Student: The target is a DinB family protein from Chloroflexota.

Target sequence: MKLKPILQSQYLSALAMLRQAIAQCPLQAWDNPNDKDRFWFVAYHALRFAHQYLKANDKGYPRWEQRRHSSPGRPFSKEEILEKVAIVERDVVEQIALMDLEAKTGATGALANKFELQLYNIRHIQQHTGELYEKLSAYPVKLGWASQRYNKKRKK

Starting binder: GLSSEERDALRERYSAEAEEMGSSARDVYEHFLAALDANGGEISEAALDFLLDGMPERDIAPFREFVRFAKRYAREAARQQ

Backbone model:
Amino acid sequence: MKLKPILQSQYLSALAMLRQAIAQCPLQAWDNPNDKDRFWFVAYHALRFAHQYLKANDKGYPRWEQRRHSSPGRPFSKEEILEKVAIVERDVVEQIALMDLEAKTGATGALANKFELQLYNIRHIQQHTGELYEKLSAYPVKLGWASQRYNKKRKK
Amino acid sequence: GLSSEERDALRERYSAEAEEMGSSARDVYEHFLAALDANGGEISEAALDFLLDGMPERDIAPFREFVRFAKRYAREAARQQ
């Protein structure tokens, strides 16, 4: 059984939906002060943990890897968040390929192994993406759903 | 690490604040408890910086207060074991 391609397929499908929500978000919904969670914060939160939990190594929370600012003291822009999506998409390809799925999760979590952590991470991304889709339901935006299997070669 | 009963007690401690937060801000508390458990009741400054990153300003102080309480609680629970 080839688990790594399956994980990558489900990750990329979830991230495609998240990317679409971010890209389609209208200006007034991005940092709406009436939201308990701002749209940009929900998106960043999902991506932040997705990036952390994708690490193949056991170094825990990186101190020296995050030189490029965590928070800028303001809402992240749409462009900044889309850049984070691209980083996580690349890590899905590169880090899963390097990962020992049987390894313990280390300092990051209390799950049985890195495989279970990836399953948790995929459902975490999808849960927050659902929250974003719901926030967008109040606006005339068009949102699609990803196929059950990711197809990176699909073009128009 | 923390027992399931100890984790539930910590969740009860922040439940009032949780009603005022959105679900993503509340989710950070669960990530924190998982990290605290994985590290035997300790948490590094790097992990805290990560958890706080991007958190809305109104939610930062309650989270920092909860972290202080949870670390003290974990130390006291370890002494009882």
């Amino acid at each position: 059984m080839k688990l790594k391609p399956i994980l990558q397929s489900q990750y990329l499908s979830a991230l495609a939906m998240l990317r679409q929500a971010i890209a389609q978000c209208p200006l007034q919904a991005w940092d709406n002060p009436n939201d308990k969670d701002r749209f940009w914060f929900v998106a960043y939160h999902a991506l932040r943990f997705a990036h952390q939990y994708l690490k193949a190594n056991d170094k825990g929370y990186p101190r020296w890897e995050q030189r490029r600012h965590s928070s800028p003291g303001r809402p992240f822009s749409k462009e900044e968040i889309l850049e984070k999506v691209a980083i996580v998409e690349r890590d899905v390809v590169e880090q899963i390929a390097l990962m020992d799925l049987e390894a313990k999760t280390g300092a990051t979590g209390a799950l049985a192994n890195k495989f279970e952590l990836q399953l948790y991470n995929i459902r975490h991304i999808q849960q927050h993406t659902g929250e974003l889709y719901e926030k967008l339901s109040a606006y005339p935006v068009k949102l699609g759903w990803a196929s059950q299997r990711y197809n990176k070669k699909r073009k128009k | 690490g923390l027992s399931s009963e100890e984790r539930d007690a910590l969740r009860e401690r922040y439940s009032a604040e949780a009603e005022e937060m959105g679900s993503s801000a509340r989710d950070v508390y669960e990530h924190f408890l998982a990290a605290l458990d994985a590290n035997g009741g300790e948490i590094s400054e790097a992990a805290l910086d990560f958890l706080l990153d991007g958190m809305p300003e109104r939610d930062i102080a309650p989270f920092r207060e909860f972290v202080r309480f949870a670390k003290r609680y974990a130390r006291e629970a370890a002494r009882q074991q």

Tutor: Every structure and effect on binding here comes from computational prediction, with no laboratory measurement.

Student: Binder Met21, in a loop, only grazes target Lys36. Does Met21 to Phe bring stronger binding than the starting design?

Tutor: No, predicted binding weakens. Phe also just grazes Lys36, and binder Glu19 loses its backbone hydrogen bond to that lysine. The ring seems to find nothing to pack against.

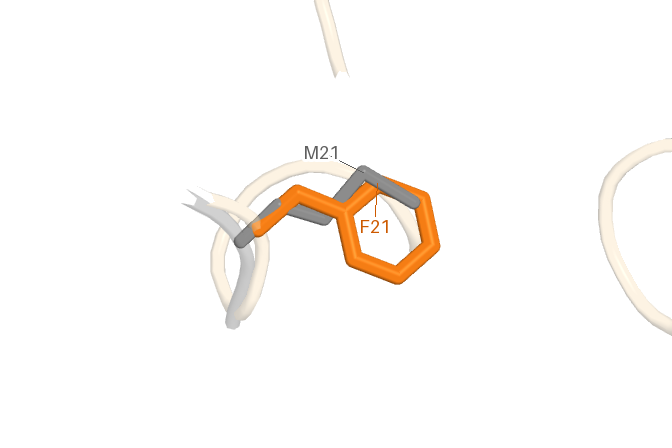
Binder Met21 to Phe, with old side chains gray, new ones orange and target residues blue, though none is near enough to appear here. Here and below, any dashes link polar atoms that lie close in one sampled model; the text goes by what most predictions agree on, which may be fewer bonds.

Student: Binder Asp27, in helix 2, hydrogen-bonds to target His45, His124 and His128 and packs against His45. Does Asp27 to Glu enhance affinity?

Tutor: Yes, predicted affinity is enhanced, and this variant becomes the parent. Glu keeps those bonds and also packs against His124. Its extra methylene probably lets the carboxylate reach the histidines more comfortably.

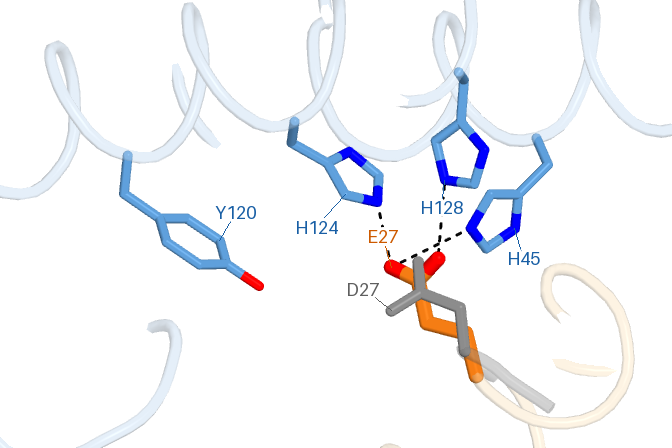
Binder Asp27 to Glu, with target His45, Tyr120, His124 and His128.

Student: Binder Phe50 packs against target Arg48, Phe49, Gln52 and Tyr61, Leu51 brushes Arg48 and Phe49, and Pro56 rests on Trp40 and Phe41. Do Phe50 to Trp, Leu51 to Ile and Pro56 to Val together leave binding unchanged?

Tutor: No, predicted binding drops sharply, and no reliable complex emerges. Trp may be too bulky, or the loop may need proline's rigidity, but the effects cannot be separated.

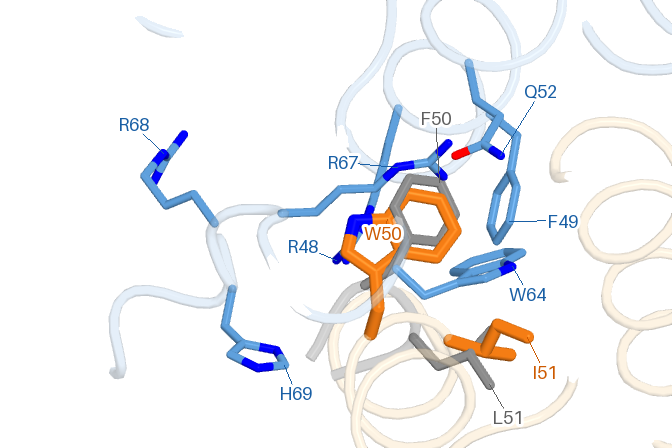
Binder Phe50 to Trp and Leu51 to Ile, with target residues including Arg48, Phe49 and Gln52.

Student: Binder Gly22 lies beside target Lys36 and Asp37, Ser23 hydrogen-bonds to Asp37 and Glu131, and His31 packs on Phe49. Do Gly22 to Asp, Ser23 to Arg and His31 to Trp favour binding or disfavour it?

Tutor: They strongly disfavour it in the prediction, which leaves the binder's placement uncertain. Each side chain grows, so crowding is plausible, though no single mutation can be blamed.

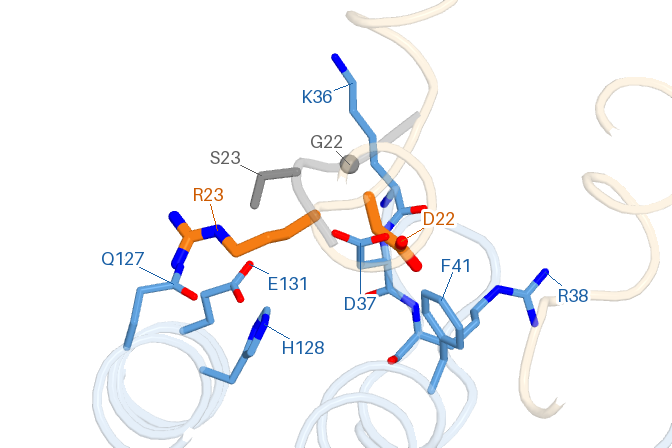
Binder Ser23 to Arg and Gly22 to Asp, overlaid on the parent's pose, with target residues including Lys36, Asp37 and Glu131.

Student: Besides Gly22, binder Ala25 has a backbone hydrogen bond to target Asp37, and Ala47 packs on Tyr61. Do Gly22 to Gln, Ala25 to Gly and Ala47 to Arg strengthen binding?

Tutor: No, modelled binding is far weaker. Gln22 hydrogen-bonds to the target's Lys36 backbone, and Arg47 to Tyr61 and the Ala107 backbone. But the binder shifts, Gly25 loses steady contact, and binder Ser24 loses its bonds to Asp37 and His128. The new contacts apparently cannot make up for unseating the start of helix 2.

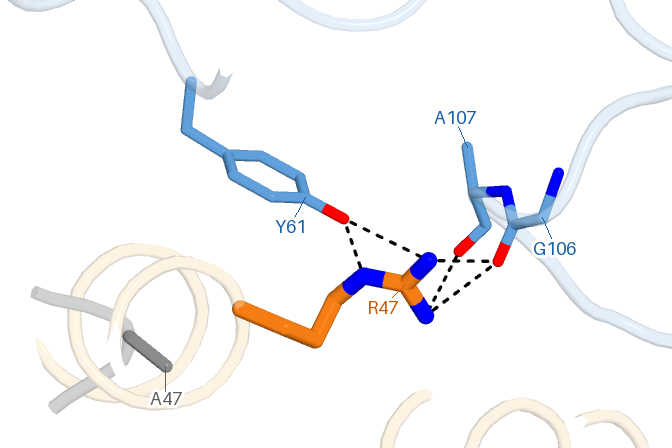
Binder Ala47 to Arg, with target Tyr61, Gly106 and Ala107.

Student: With binder Ala25 bonded to target Asp37, Phe50 nestled among Arg48, Phe49, Gln52 and Tyr61, and Glu57 skimming Gly73, do Ala25 to Tyr, Phe50 to Asn and Glu57 to Val enhance affinity?

Tutor: No, predicted affinity is greatly diminished, with no dependable binding arrangement. Replacing a well-packed ring with a small polar amide is one suspect, but it is not tested alone.

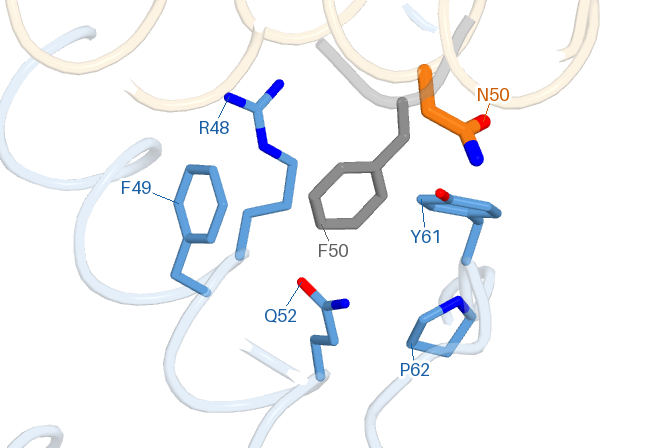
Binder Phe50 to Asn, overlaid on the parent's pose, with target Arg48, Phe49, Gln52, Tyr61 and Pro62.

Student: Binder Ser24 packs on target Phe41 and hydrogen-bonds to Asp37, His128 and Glu131. Ala35 has no steady contact, and Glu57 skims Gly73. Do Ser24 to Thr, Ala35 to Leu and Glu57 to Ala leave binding unchanged?

Tutor: No, predicted binding goes up, making this the parent. Thr24 keeps the backbone bond to Asp37, lacks the other bonds, and packs against Asp37, Phe41, Val42, His45 and His128. Leu35 brushes Tyr61, Ala107 and Thr108, while Ala57 makes no lasting contact. Threonine's methyl may improve the fit, but the credit belongs to the set.

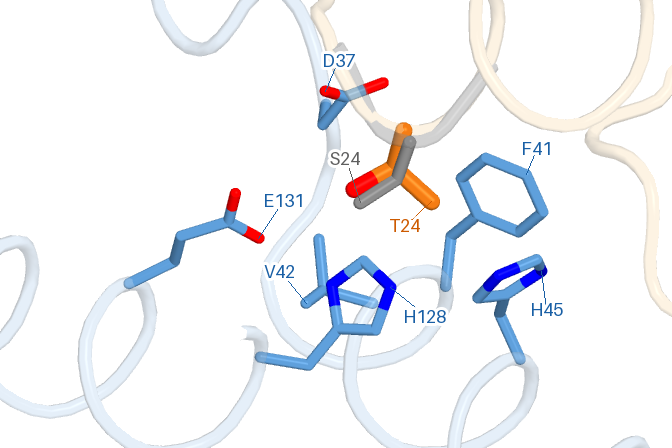
Binder Ser24 to Thr, with target Asp37, Phe41, Val42, His45, His128 and Glu131.

Student: Binder Glu27 bonds to target His45, His124 and His128. Does Glu27 to Ser favour binding or disfavour it?

Tutor: It is predicted to disfavour it. Ser bonds only to His45, although binder Thr24 picks up His128 and Glu131. A short, neutral side chain probably cannot span the histidine cluster.

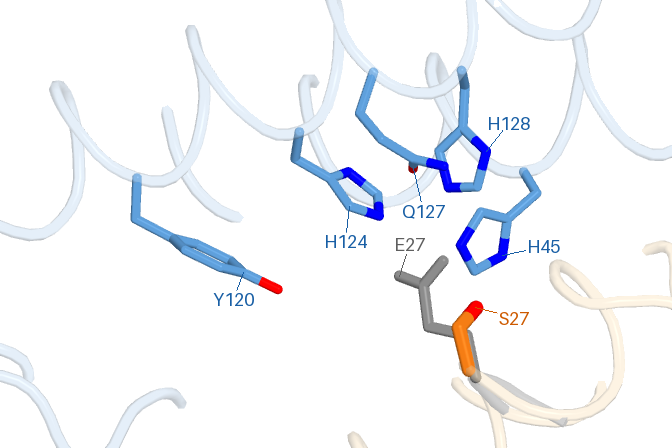
Binder Glu27 to Ser, with target residues including His45, His124 and His128.

Student: Binder Met55, in a loop, lightly touches target Phe41 and Ser71. Does Met55 to Arg give stronger binding?

Tutor: No, predicted binding weakens greatly, and the binder finds no convincing placement. Such light contacts do not explain so large a loss.

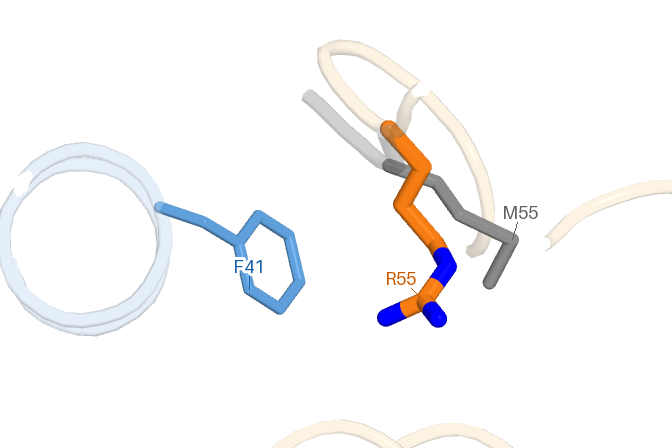
Binder Met55 to Arg, with target Phe41.

Student: Binder Phe50, in helix 3, packs against target Arg48, Phe49, Gln52 and Tyr61. Does Phe50 to Leu alone enhance affinity?

Tutor: No, computed affinity is diminished. Leu touches the same residues, so I infer that a broad, flat ring fills this aromatic-lined site better.

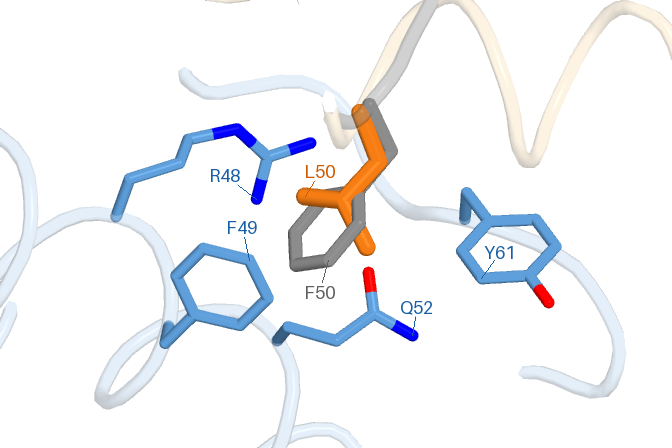
Binder Phe50 to Leu, with target Arg48, Phe49, Gln52 and Tyr61.

Student: Binder Met21 grazes target Lys36, Ser23 has a backbone bond to Asp37, and Asp49 has no steady contact. Do Met21 to Arg, Ser23 to Glu and Asp49 to Trp leave binding unchanged?

Tutor: No, predicted binding falls steeply, without a trustworthy complex. Arg near Lys36 and Glu near Asp37 could each meet a like charge, but the cause remains unresolved.

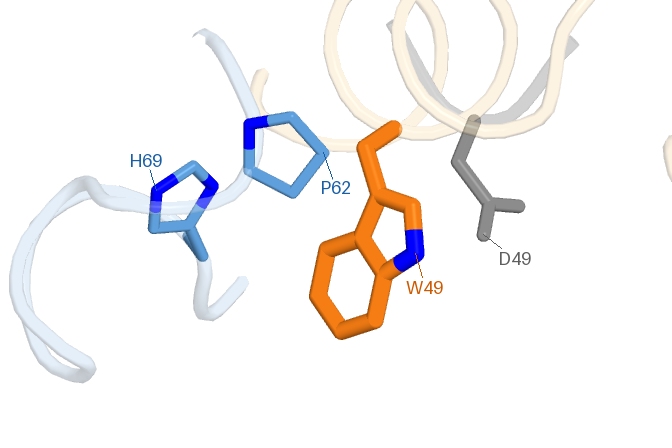
Binder Asp49 to Trp, with target Pro62 and His69.

Student: Binder Ala47 packs on target Tyr61. Does Ala47 to Val favour binding or disfavour it?

Tutor: The prediction disfavours it. Val still packs on Tyr61, but binder Ala46 loses contact with that ring. A branched side chain may fit awkwardly here, and valine also suits helices less well than alanine.

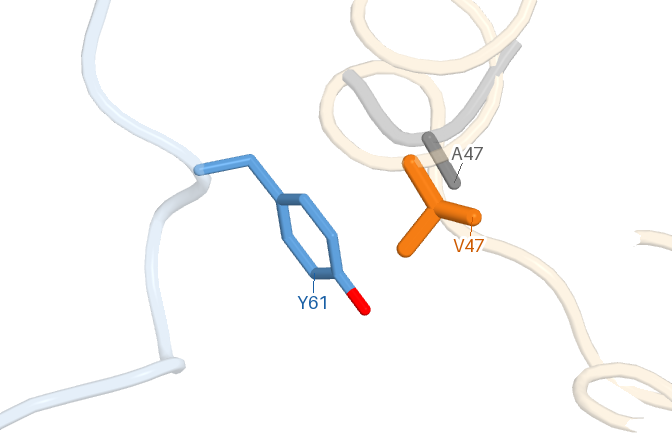
Binder Ala47 to Val, with target Tyr61.

Student: Back at binder Glu27, among the target's histidines, does Glu27 to Tyr produce stronger binding?

Tutor: No, modelled binding weakens. Tyr packs against target His45, Phe49, Tyr120 and His124 and hydrogen-bonds to Tyr53 and Tyr120, but the histidine bonds vanish. Broader packing seems a poor substitute for the carboxylate.

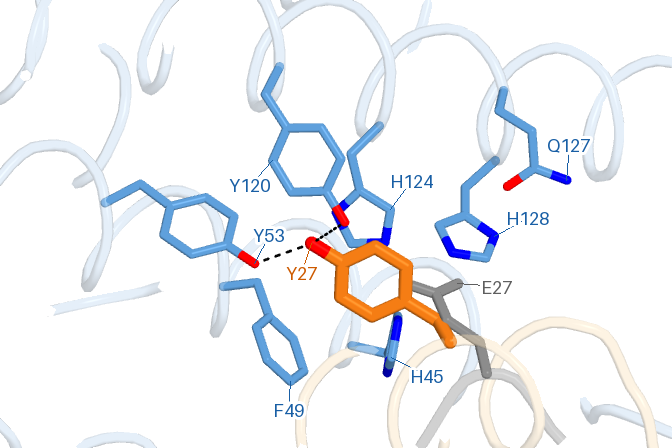
Binder Glu27 to Tyr, with target residues including His45, Tyr53, Tyr120 and His124.

Student: Binder Glu27 holds those histidines, His31 packs on target Phe49, and the binder's own Asp37 has no steady contact. Do Glu27 to Asp, His31 to Met and Asp37 to His enhance affinity?

Tutor: No, predicted affinity is diminished. Asp27 bonds to target His45 and His124 but misses His128, Met31 packs on Phe49 and Tyr120, and His37 stays unengaged. This fits the earlier preference for Glu, though the other mutations may contribute.

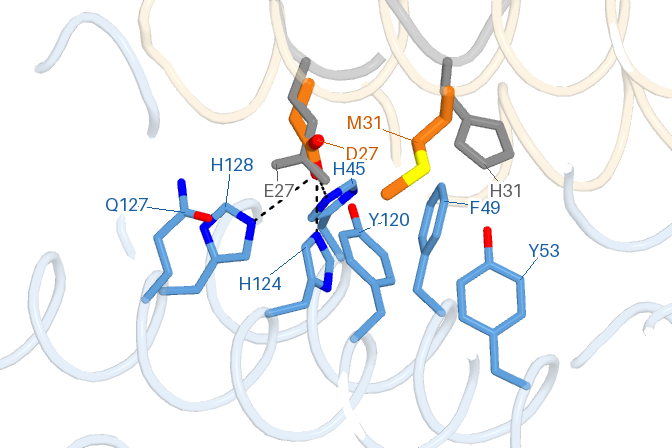
Binder Glu27 to Asp and His31 to Met, with target residues including His45, Phe49, Tyr120, His124 and His128.

Student: Binder Met55 has only that light touch on target Phe41 and Ser71. Does Met55 to Asp leave binding unchanged?

Tutor: No, predicted binding goes far down, with no credible docking. Since either charge is costly, Met may support the binder's own fold or suit a nonpolar setting.

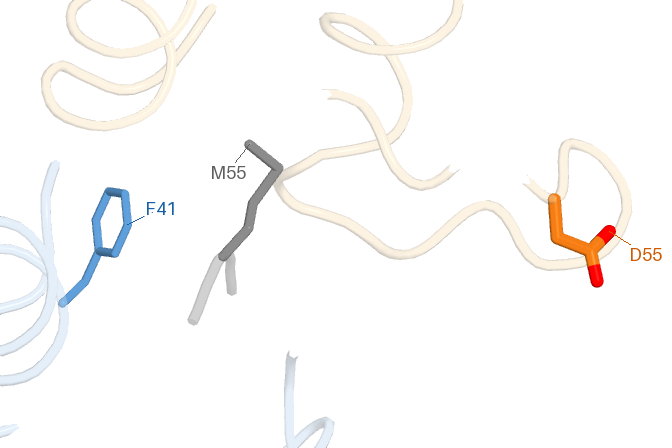
Binder Met55 to Asp, overlaid on the parent's pose, with target Phe41.

Student: Binder Ser23 bonds through its backbone to target Asp37. Does Ser23 to Asp favour binding or disfavour it?

Tutor: Neither, it seems: predicted binding is about the same, and the parent stays. Asp keeps the backbone bond, which probably depends little on which small side chain is present.

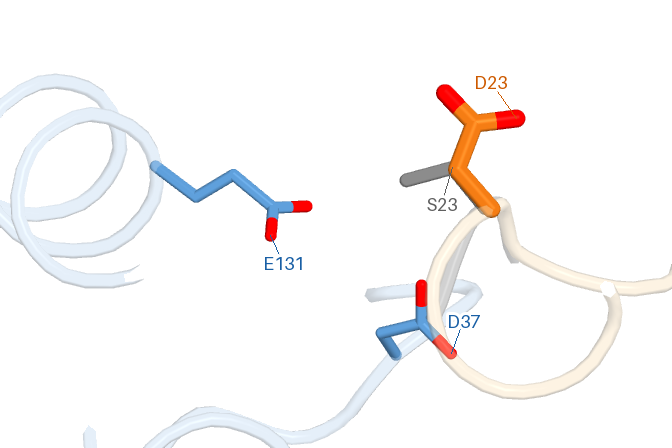
Binder Ser23 to Asp, with target Asp37 and Glu131.

Student: Binder Gly54, at the end of helix 3, shares a backbone hydrogen bond with target Ser70. Does Gly54 to Leu bring stronger binding?

Tutor: Yes, stronger binding is predicted, and this becomes the parent. The binder shifts, and Leu54 gives up Ser70 for a backbone bond to His45 and packing against His45, Arg48 and Phe49. Binder His31 gains a hydrogen bond and packing with target Tyr53, while Ala25 releases Asp37. Leucine probably covers nonpolar surface that glycine leaves bare.

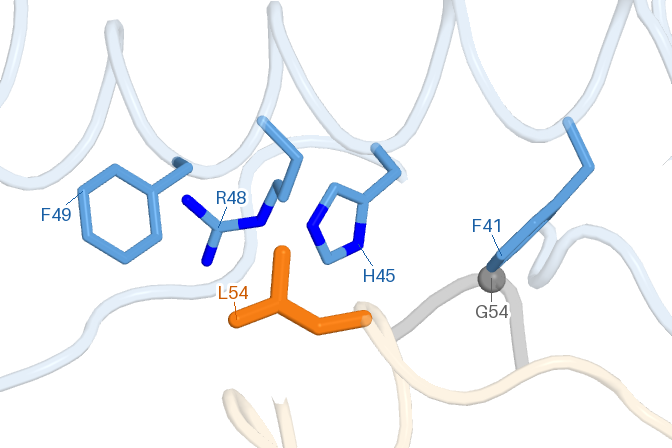
Binder Gly54 to Leu, with the old binder overlaid on the new pose, beside target Phe41, His45, Arg48 and Phe49.

Student: Binder Asp49 now forms salt bridges with target Arg63 and Arg68 and a backbone bond to Arg68. Does Asp49 to Glu enhance affinity?

Tutor: No, predicted affinity is comparable, so Asp stays. Glu keeps only the Arg63 bridge, suggesting that the exact pairing with these loop arginines matters little.

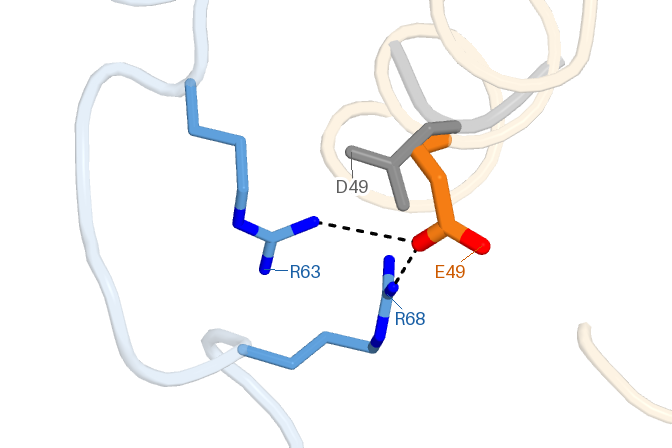
Binder Asp49 to Glu, with target Arg63 and Arg68.

Student: Which design is best overall?

Tutor: The one carrying Ser24 to Thr, Asp27 to Glu, Ala35 to Leu, Gly54 to Leu and Glu57 to Ala. It is predicted to bind far better than the start, with a confidently modelled interface.

Final binder: GLSSEERDALRERYSAEAEEMGSTAREVYEHFLALLDANGGEISEAALDFLLDLMPARDIAPFREFVRFAKRYAREAARQQ

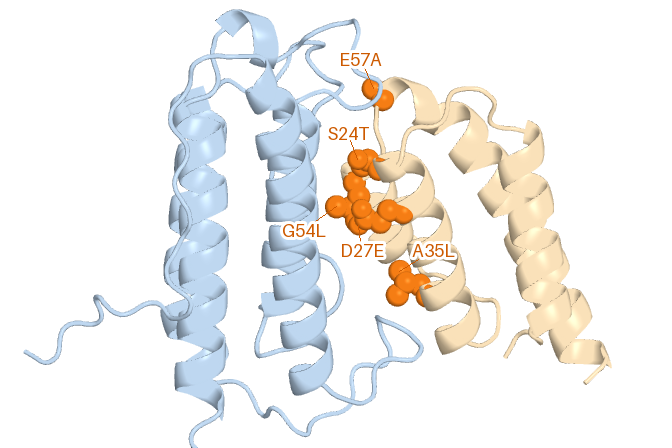
The final complex, with the target pale blue, the binder pale orange and side chains that differ from the start as orange spheres.

Student: What does this target want from a binder?

Tutor: In helix 2, the predictions favour Glu27, a carboxylate long enough to bond to and pack against the target's cluster of His45, His124 and His128. Small polar residues at binder positions 23 and 24 sit against target Asp37, and binder His31 meets Phe49 and Tyr53. Thr24, Leu35 and Ala57 are supported only as a group.

In helix 3, they favour an aromatic Phe50 by target Gln52 and Tyr61, a hydrophobic Leu54 against His45, Arg48 and Phe49, and a small Ala47 on Tyr61. Acidic binder residues face the target's arginines: Asp or Glu at 49 pairs with Arg63, and Asp53, never varied, with Arg48 and Arg68.

They argue against Ser or Tyr at binder position 27, Leu at 50, Val at 47, Phe at 21 and, most strongly among single mutations, a charge at 55, even though Met55 makes little contact with the target.